The target is a fungal small nuclear ribonucleoprotein E, a subunit of the Sm ring in spliceosomal particles. The site spans a helix, the loop leading into it and the exposed edge of a β-sheet.

Target sequence: MTGRGGGGGGGRRVLLPPINMIFKLLQTNSTVSIWLYEQIAIRIEGKIRGFDEFMNLVIDDAIEVGQVTKTNETETRRPLGRILLKGDNVSLIQSLSG

Starting minibinder, 92 residues: ESAIERLRRFLSLIYGEEQAEQRRRIVDTARRSSGEILIIAPLKSKSPNRLQFLVKLKGGELAIFPKTANEPIRGPLPLEEVKRAIEAARAQ

The predicted pose of the binder on its target:
Amino acid sequence: MTGRGGGGGGGRRVLLPPINMIFKLLQTNSTVSIWLYEQIAIRIEGKIRGFDEFMNLVIDDAIEVGQVTKTNETETRRPLGRILLKGDNVSLIQSLSG
Amino acid sequence: ESAIERLRRFLSLIYGEEQAEQRRRIVDTARRSSGEILIIAPLKSKSPNRLQFLVKLKGGELAIFPKTANEPIRGPLPLEEVKRAIEAARAQ
Repeated sequence: MTGRGGGGGGGRRVLLPPINMIFKLLQTNSTVSIWLYEQIAIRIEGKIRGFDEFMNLVIDDAIEVGQVTKTNETETRRPLGRILLKGDNVSLIQSLSG
Repeated sequence: ESAIERLRRFLSLIYGEEQAEQRRRIVDTARRSSGEILIIAPLKSKSPNRLQFLVKLKGGELAIFPKTANEPIRGPLPLEEVKRAIEAARAQ
């Protein structure tokens, strides 16, 4: 499947492996929303600057976005700068820039 | 069957009733998004070789990739094989 891209294999259609998706988001300087497995009350928004095969992510211009919940009536935003997110805590990655 | 409905069925395999809100939020964002979404869904297990699934959704397509700790991502797998992998992991 993938991993043979140097030889002209896959990776240019809709079935790109997850790592290739992350690489594309990095290359295009996309702003992403990142959901956390252990904490649904917050999400991280920012730009991916580094990653590995375990989905550990370096996020630049990171913002902690507090979600509206039963106990929090408004979205909050707190700048975090540059952070490392451990891959086993990442539950969803979504591009916000389209 | 749509990619959203396949996503719902997959999430029902991974997340129990106590995680119904999490499932609902994931499906809602997938329905509203025009871009790529990657979902990382770990399977709760007693095993140190924790199984997780990387679920990619883009443009009406859904692909599910199993991953165990310290091993490369495999797949993709059809939902029927994903179900069997979950059942096998839970029997351990």

All structures and binding outcomes here come from computational prediction, and none has been measured in an assay.

At the start, the binder's first strand pairs with the target's edge strand at Ser91 and Ile93. Its second helix rests on target Trp35 and Leu92, while its second and third strands face the region around target Pro18. Each mutant is built on and compared with the template, the best design so far. Substitutions always refer to the binder.

## Mutant 1

What does E36D/F65Y do, shortening a loop acid and adding a hydroxyl in the third strand?

Result: The mutant scores above the starting design and becomes the template. Asp36 still touches target Met21 and gains a backbone hydrogen bond with target Ser95, which may secure the end of the strand pairing. Tyr65 covers target Pro17 and Pro18 as phenylalanine did. Neither substitution can be credited alone.

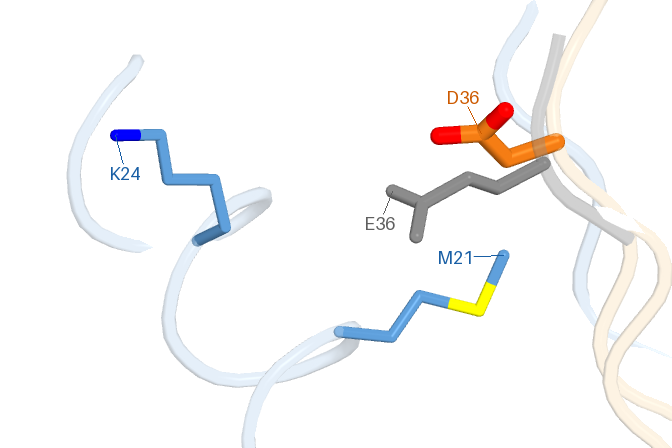
E36D near target Met21 and Lys24, with the old side chain gray, the new one orange and target residues blue. Only one of the repeated predictions is pictured each time, with dashes for its possible hydrogen bonds; the text counts only contacts that most of the models share.

## Mutant 2

How does I26E/L54N fare, with polar residues in the second helix and second strand?

Result: It scores far below the template, and no reliable binding arrangement emerges. Binder Ile26 had lain against target Trp35 and Leu92, and Leu54 against target Pro18 and Met55. Burying polar groups on these greasy patches probably costs too much.

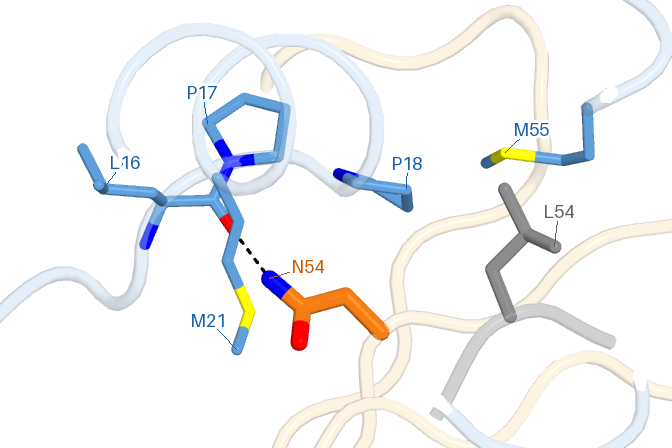
L54N beside target Pro18, Met21 and Met55.

## Mutant 3

What follows from Q19H/L38A, in a loop and the first strand?

Result: Predicted affinity is lower. Ala38 keeps the backbone bond to target Ile93 and touches target Met21, but loses leucine's packing on target Pro18, Ile22 and Ile93, probably leaving a hollow. His19 also lacks glutamine's hydrogen bond to target Tyr37.

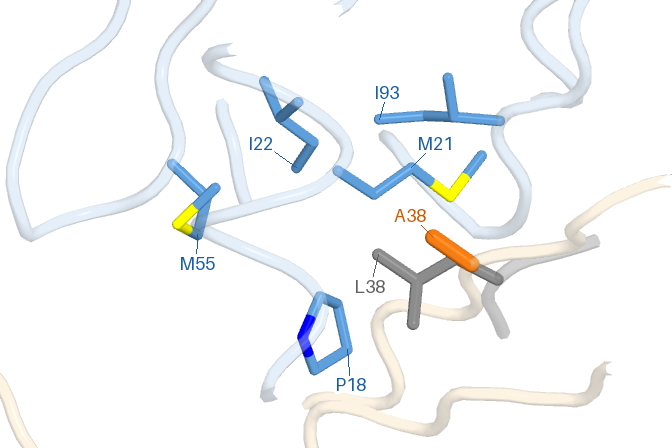
L38A among target Pro18, Met21, Ile22 and Ile93.

## Mutant 4

What about I26V/P42R/L54Y, spread over the second helix and first two strands?

Result: Predicted affinity is higher, and all three substitutions enter the template. Where proline made no lasting contact, Arg42 hydrogen-bonds to the backbone of target Gly87, Asp88 and Val90. Arginine's several donors suit backbone carbonyls, making this a plausible source of the gain. Val26 and Tyr54 keep their predecessors' hydrophobic partners.

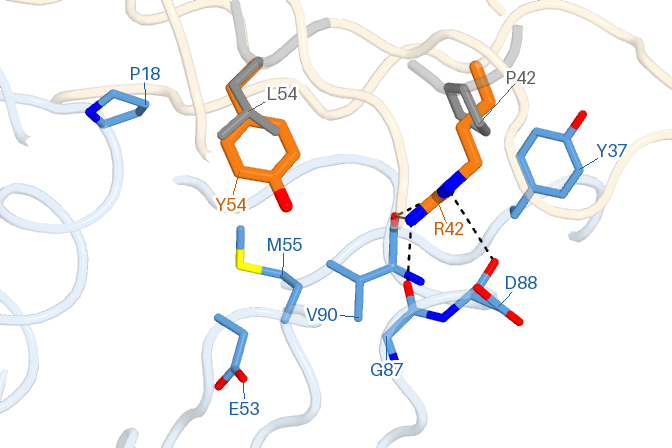
L54Y and P42R with target Pro18, Met55, Gly87, Asp88 and Val90.

## Mutant 5

Suppose K56F/Y65S adds a ring to the second strand and removes one from the third?

Result: This mutant scores below the template. Both original side chains hydrogen-bonded to the backbone of target Leu16, and neither replacement does. Phe56 still meets target Met21, but Ser65 seems too small to cover the target's two prolines.

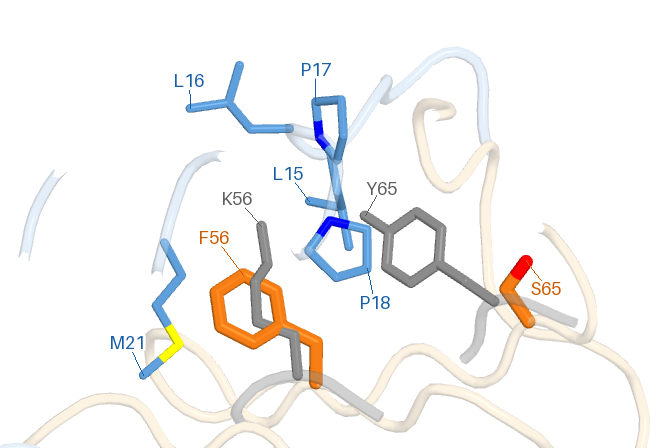
K56F and Y65S beside target Leu16, Pro17, Pro18 and Met21.

## Mutant 6

How does Y54A/P76L compare, altering the second strand and a loop?

Result: Predicted affinity is much lower. Ala54 touches target Pro18 but no longer reaches Met55, while Leu76 only grazes target Leu15. The binder shifts, and its helix loses contacts with target Trp35 and Leu92, suggesting that bulk at position 54 helps seat it.

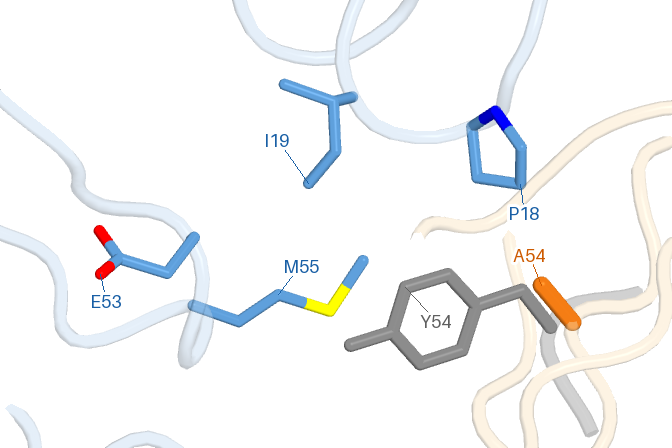
Y54A near target Pro18 and Met55.

## Mutant 7

What happens with E21D/Y65K, in the second helix and third strand?

Result: The mutant falls far below the template. Binder residue 21 hardly touches the target in either form. Lys65 retains target Pro17 but loses Pro18 and the hydrogen bond to Leu16. A flexible, charged chain is probably a poor substitute for a flat ring against prolines.

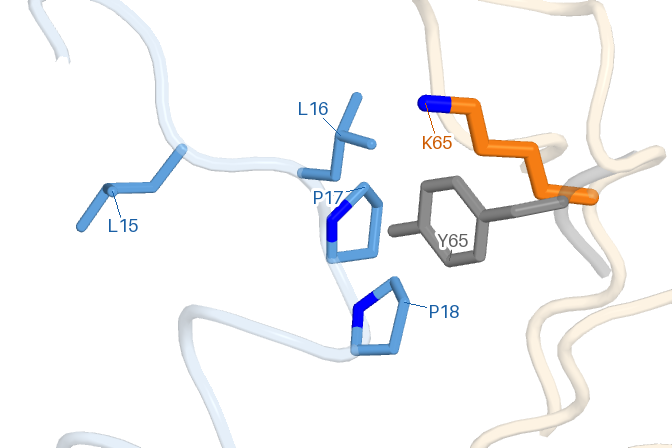
Y65K beside target Leu16, Pro17 and Pro18.

## Mutant 8

Where does Y15F/K56H land, changing a loop and the second strand?

Result: It scores above the template and replaces it. His56 keeps lysine's contact with target Met21 and its hydrogen bond to the Leu16 backbone, and adds packing on Leu15 and Leu16. Binder Asp36 also gains a salt bridge to target Lys24. Residue 15 of the binder has no steady target contact either way, so histidine, offering both a ring and a donor, is the likelier contributor.

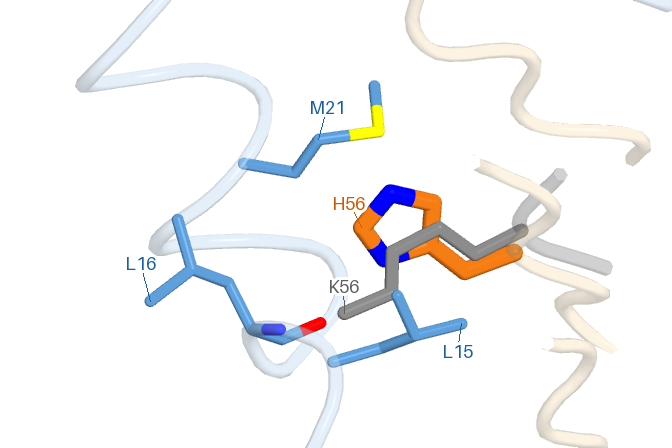
K56H against target Leu15, Leu16 and Met21.

## Mutant 9

What if T29I/D36E/L38F enlarges residues in the second helix, the following loop and the first strand?

Result: Predicted affinity is far lower. Of leucine's four packing partners, Phe38 keeps only target Met21, and the binder moves, perhaps because the ring does not fit. Backbone bonds from positions 38 and 36 to target Ile93 and Ser95 disappear. Ile29 trades target Trp35 for Gln94.

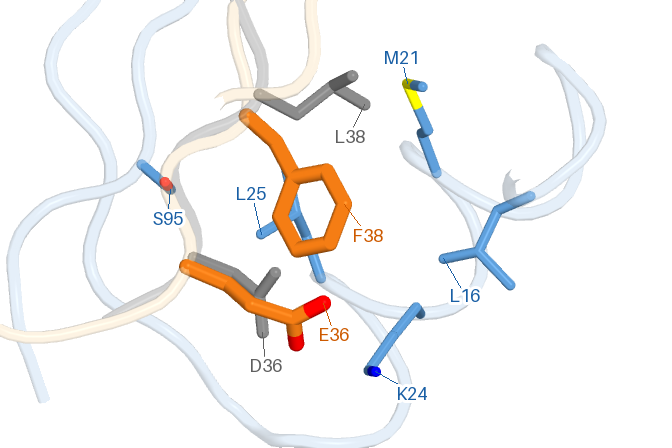
L38F and D36E near target Met21, Lys24 and Ser95, with the old binder laid onto the new pose.

## Mutant 10

How does the first strand respond to I37V/R42L?

Result: The design scores well below the template. Leu42 rests on target Tyr37, but its side chain cannot replace arginine's hydrogen bonds to target Gly87 and Val90. Val37 keeps target Leu92 and loses Gln94, and binder Asp36 loses its polar links. Both ends of the strand appear loosened.

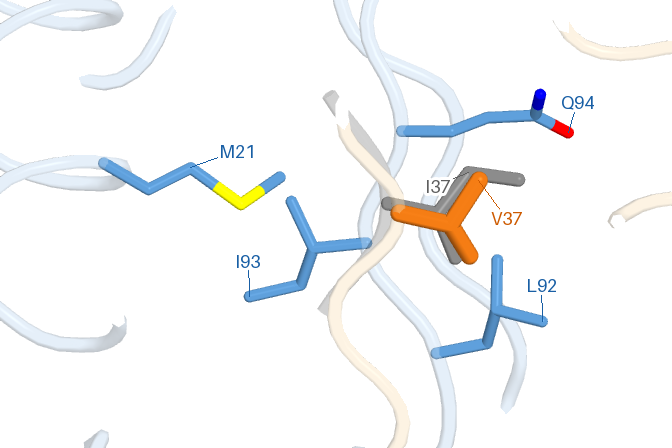
I37V near target Leu92 and Gln94.

## Mutant 11

What comes of T29R/E61T/Y65E, in the second helix and third strand?

Result: Predicted affinity is much lower. Arg29 gains a hydrogen bond to target Gln94, but Thr61 and Glu65 only brush target Leu15 and Pro18, respectively, and the binder shifts. Uncovering the prolines probably contributes, as in the other mutants lacking a ring at 65.

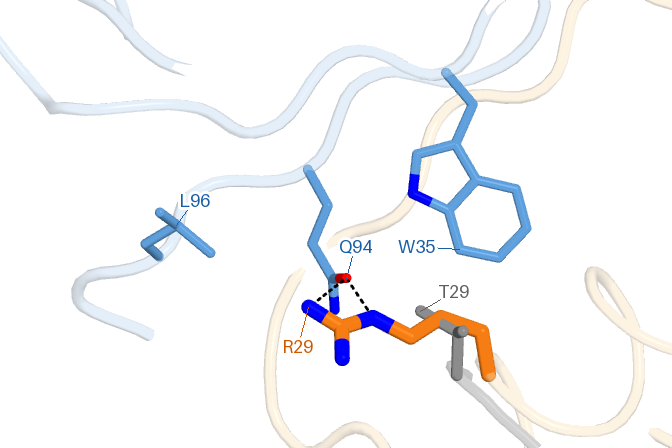
T29R near target Trp35 and Gln94.

## Mutant 12

Does L38I/I73V, two conservative changes in the first strand and a loop, make a difference?

Result: The mutant scores below the template. Ile38 holds target Met21 and Ile22 but misses Pro18 and Met55, and Val73 loses isoleucine's contact with target Pro18 and Ile19. Branching and reach seem to matter as well as hydrophobicity.

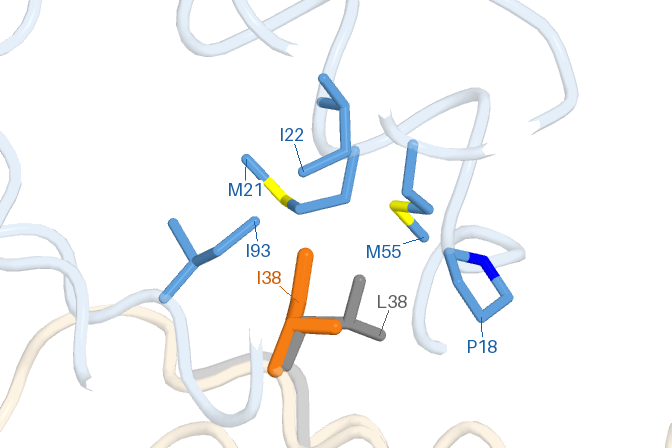
L38I among target Pro18, Met21, Ile22 and Met55.

## Mutant 13

What does R25Y/L57Y/L62M bring to the second helix and the second and third strands?

Result: It scores far below the template, with no dependable placement on the target. Binder Arg25 had packed on target Trp35 and Ile40, whereas both leucines scarcely touched the target. The binder's own fold may be disturbed, but the contacts leave the cause open.

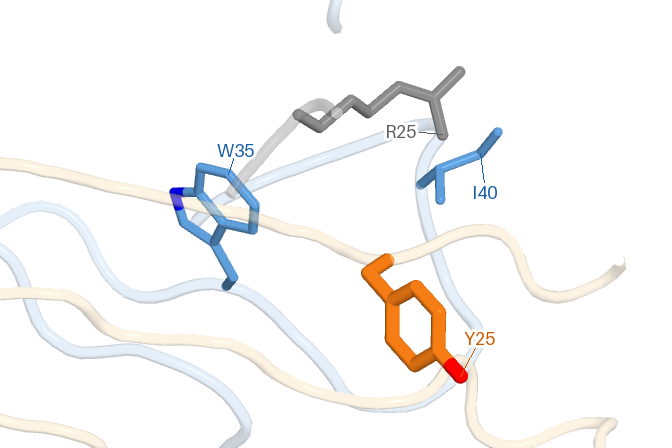
R25Y near target Trp35 and Ile40, with the mutant laid onto the template's pose.

## Mutant 14

And D36E/Y54L/H56E, which restores two starting residues and puts an acid in the second strand?

Result: Predicted affinity is far lower. Glu36 keeps all of aspartate's contacts, but Leu54 misses target Met55. Glu56 loses the packing on target Leu15 and Leu16, along with the hydrogen bond, which a carboxylate cannot donate. The second strand thus looks responsible.

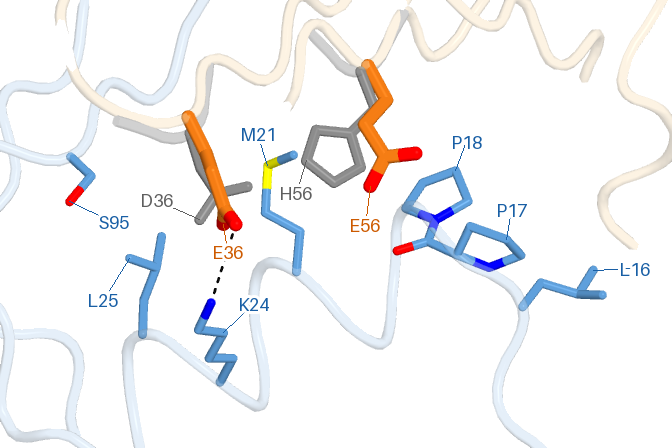
D36E and H56E near target Leu16, Met21, Lys24 and Ser95.

## Mutant 15

How does G35L/I40L/Y65F do, touching a loop and the first and third strands?

Result: It scores about level with the template, which is retained. Leu35 adds packing on target Ser95, Leu96 and Ser97, and Leu40 adds target Met55, yet these contacts bring no net gain. Phe65 still covers both prolines, suggesting that the ring matters more than the hydroxyl.

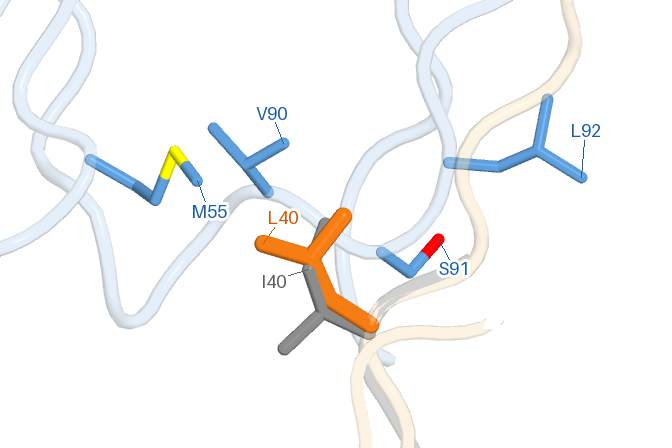
I40L beside target Met55, Val90 and Ser91.

## Mutant 16

What is the effect of I40A/R42P in the first strand?

Result: The mutant scores far below the template. Ala40 keeps the backbone pairing with target Ser91 but loses Val90. Pro42 touches target Tyr37 and forfeits arginine's hydrogen bonds, so this end of the strand probably has little side-chain support left.

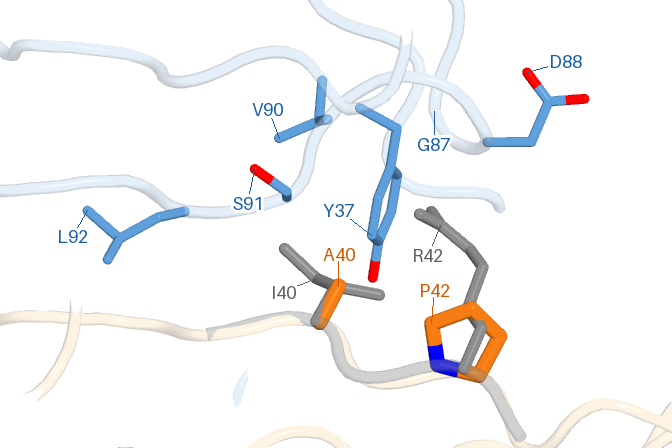
I40A and R42P near target Tyr37, Gly87, Val90 and Ser91.

## Mutant 17

What if I40T/Y54R makes the first two strands more polar?

Result: Predicted affinity is lower. Thr40 keeps only its backbone bond to target Ser91, and binder Arg42 exchanges its bonds to target Gly87 and Val90 for one to Asp88. Arg54 still spans target Pro18 and Met55, though a charge may suit that patch less well.

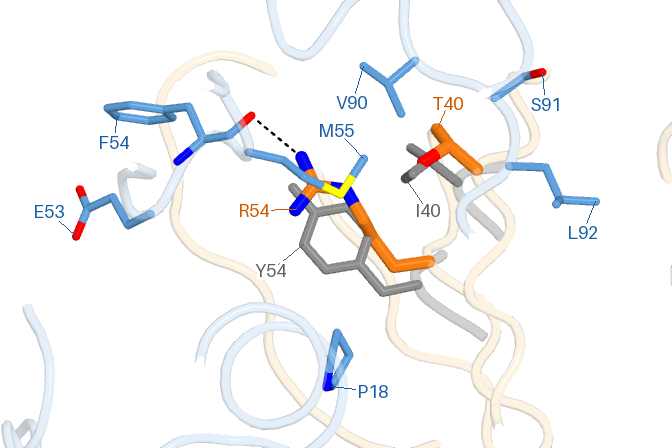
I40T and Y54R near target Pro18, Met55, Val90 and Ser91.

## Mutant 18

How does R42V/Y54W compare, with less bulk in the first strand and more in the second?

Result: This design scores below the template. Trp54 keeps target Pro18 and Met55 and adds Ile19, while Val42 touches only target Tyr37. The extra packing apparently does not offset the loss of arginine's hydrogen bonds.

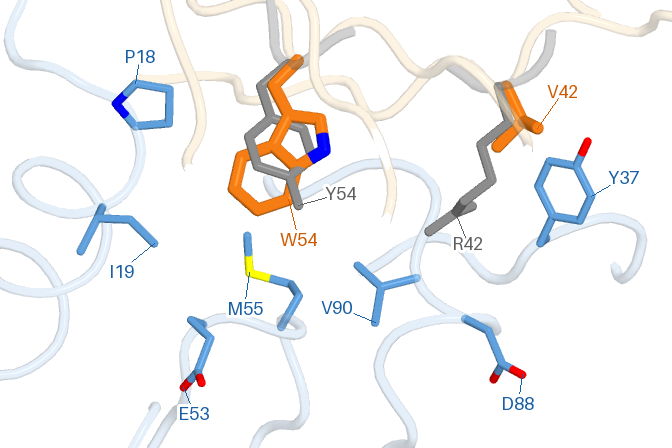
Y54W and R42V with target Pro18, Ile19, Tyr37 and Met55.

## What the target asks of a binder

The best design is mutant 8, carrying Y15F/I26V/E36D/P42R/L54Y/K56H/F65Y. It scores far above the start, and its interface is predicted with confidence.

Final sequence: ESAIERLRRFLSLIFGEEQAEQRRRVVDTARRSSGDILIIARLKSKSPNRLQFYVHLKGGELAIYPKTANEPIRGPLPLEEVKRAIEAARAQ

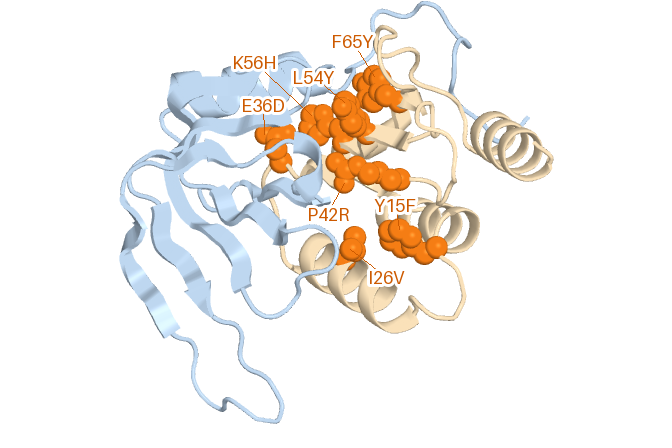
The final complex, with the target pale blue, the binder pale orange and side chains that differ from the start as orange spheres.

The predictions favor a binder strand paired with target Ser91 and Ile93, extended by Asp36 to target Ser95 and Lys24. Along it, they favor leucine at 38 against the target helix, isoleucine or leucine at 40 against target Val90, and arginine at 42 to bond with the target backbone. The binder's helix supplies Arg25 and Thr29 against target Trp35, and a branched hydrophobic residue at 26 against Leu92.

Around the target's prolines, the preferred binder residues are tyrosine at 54, reaching target Met55, an aromatic ring at 65 and isoleucine at 73. Histidine at 56 both packs on target Leu16 and bonds to its backbone.

The predictions disfavor small or charged residues at 54 and 65, an acid at 26 or 56, reshaping Leu38, shrinking residue 40 and replacing Arg42 with a nonpolar side chain. Because the substitutions came in groups, each of these preferences remains an inference.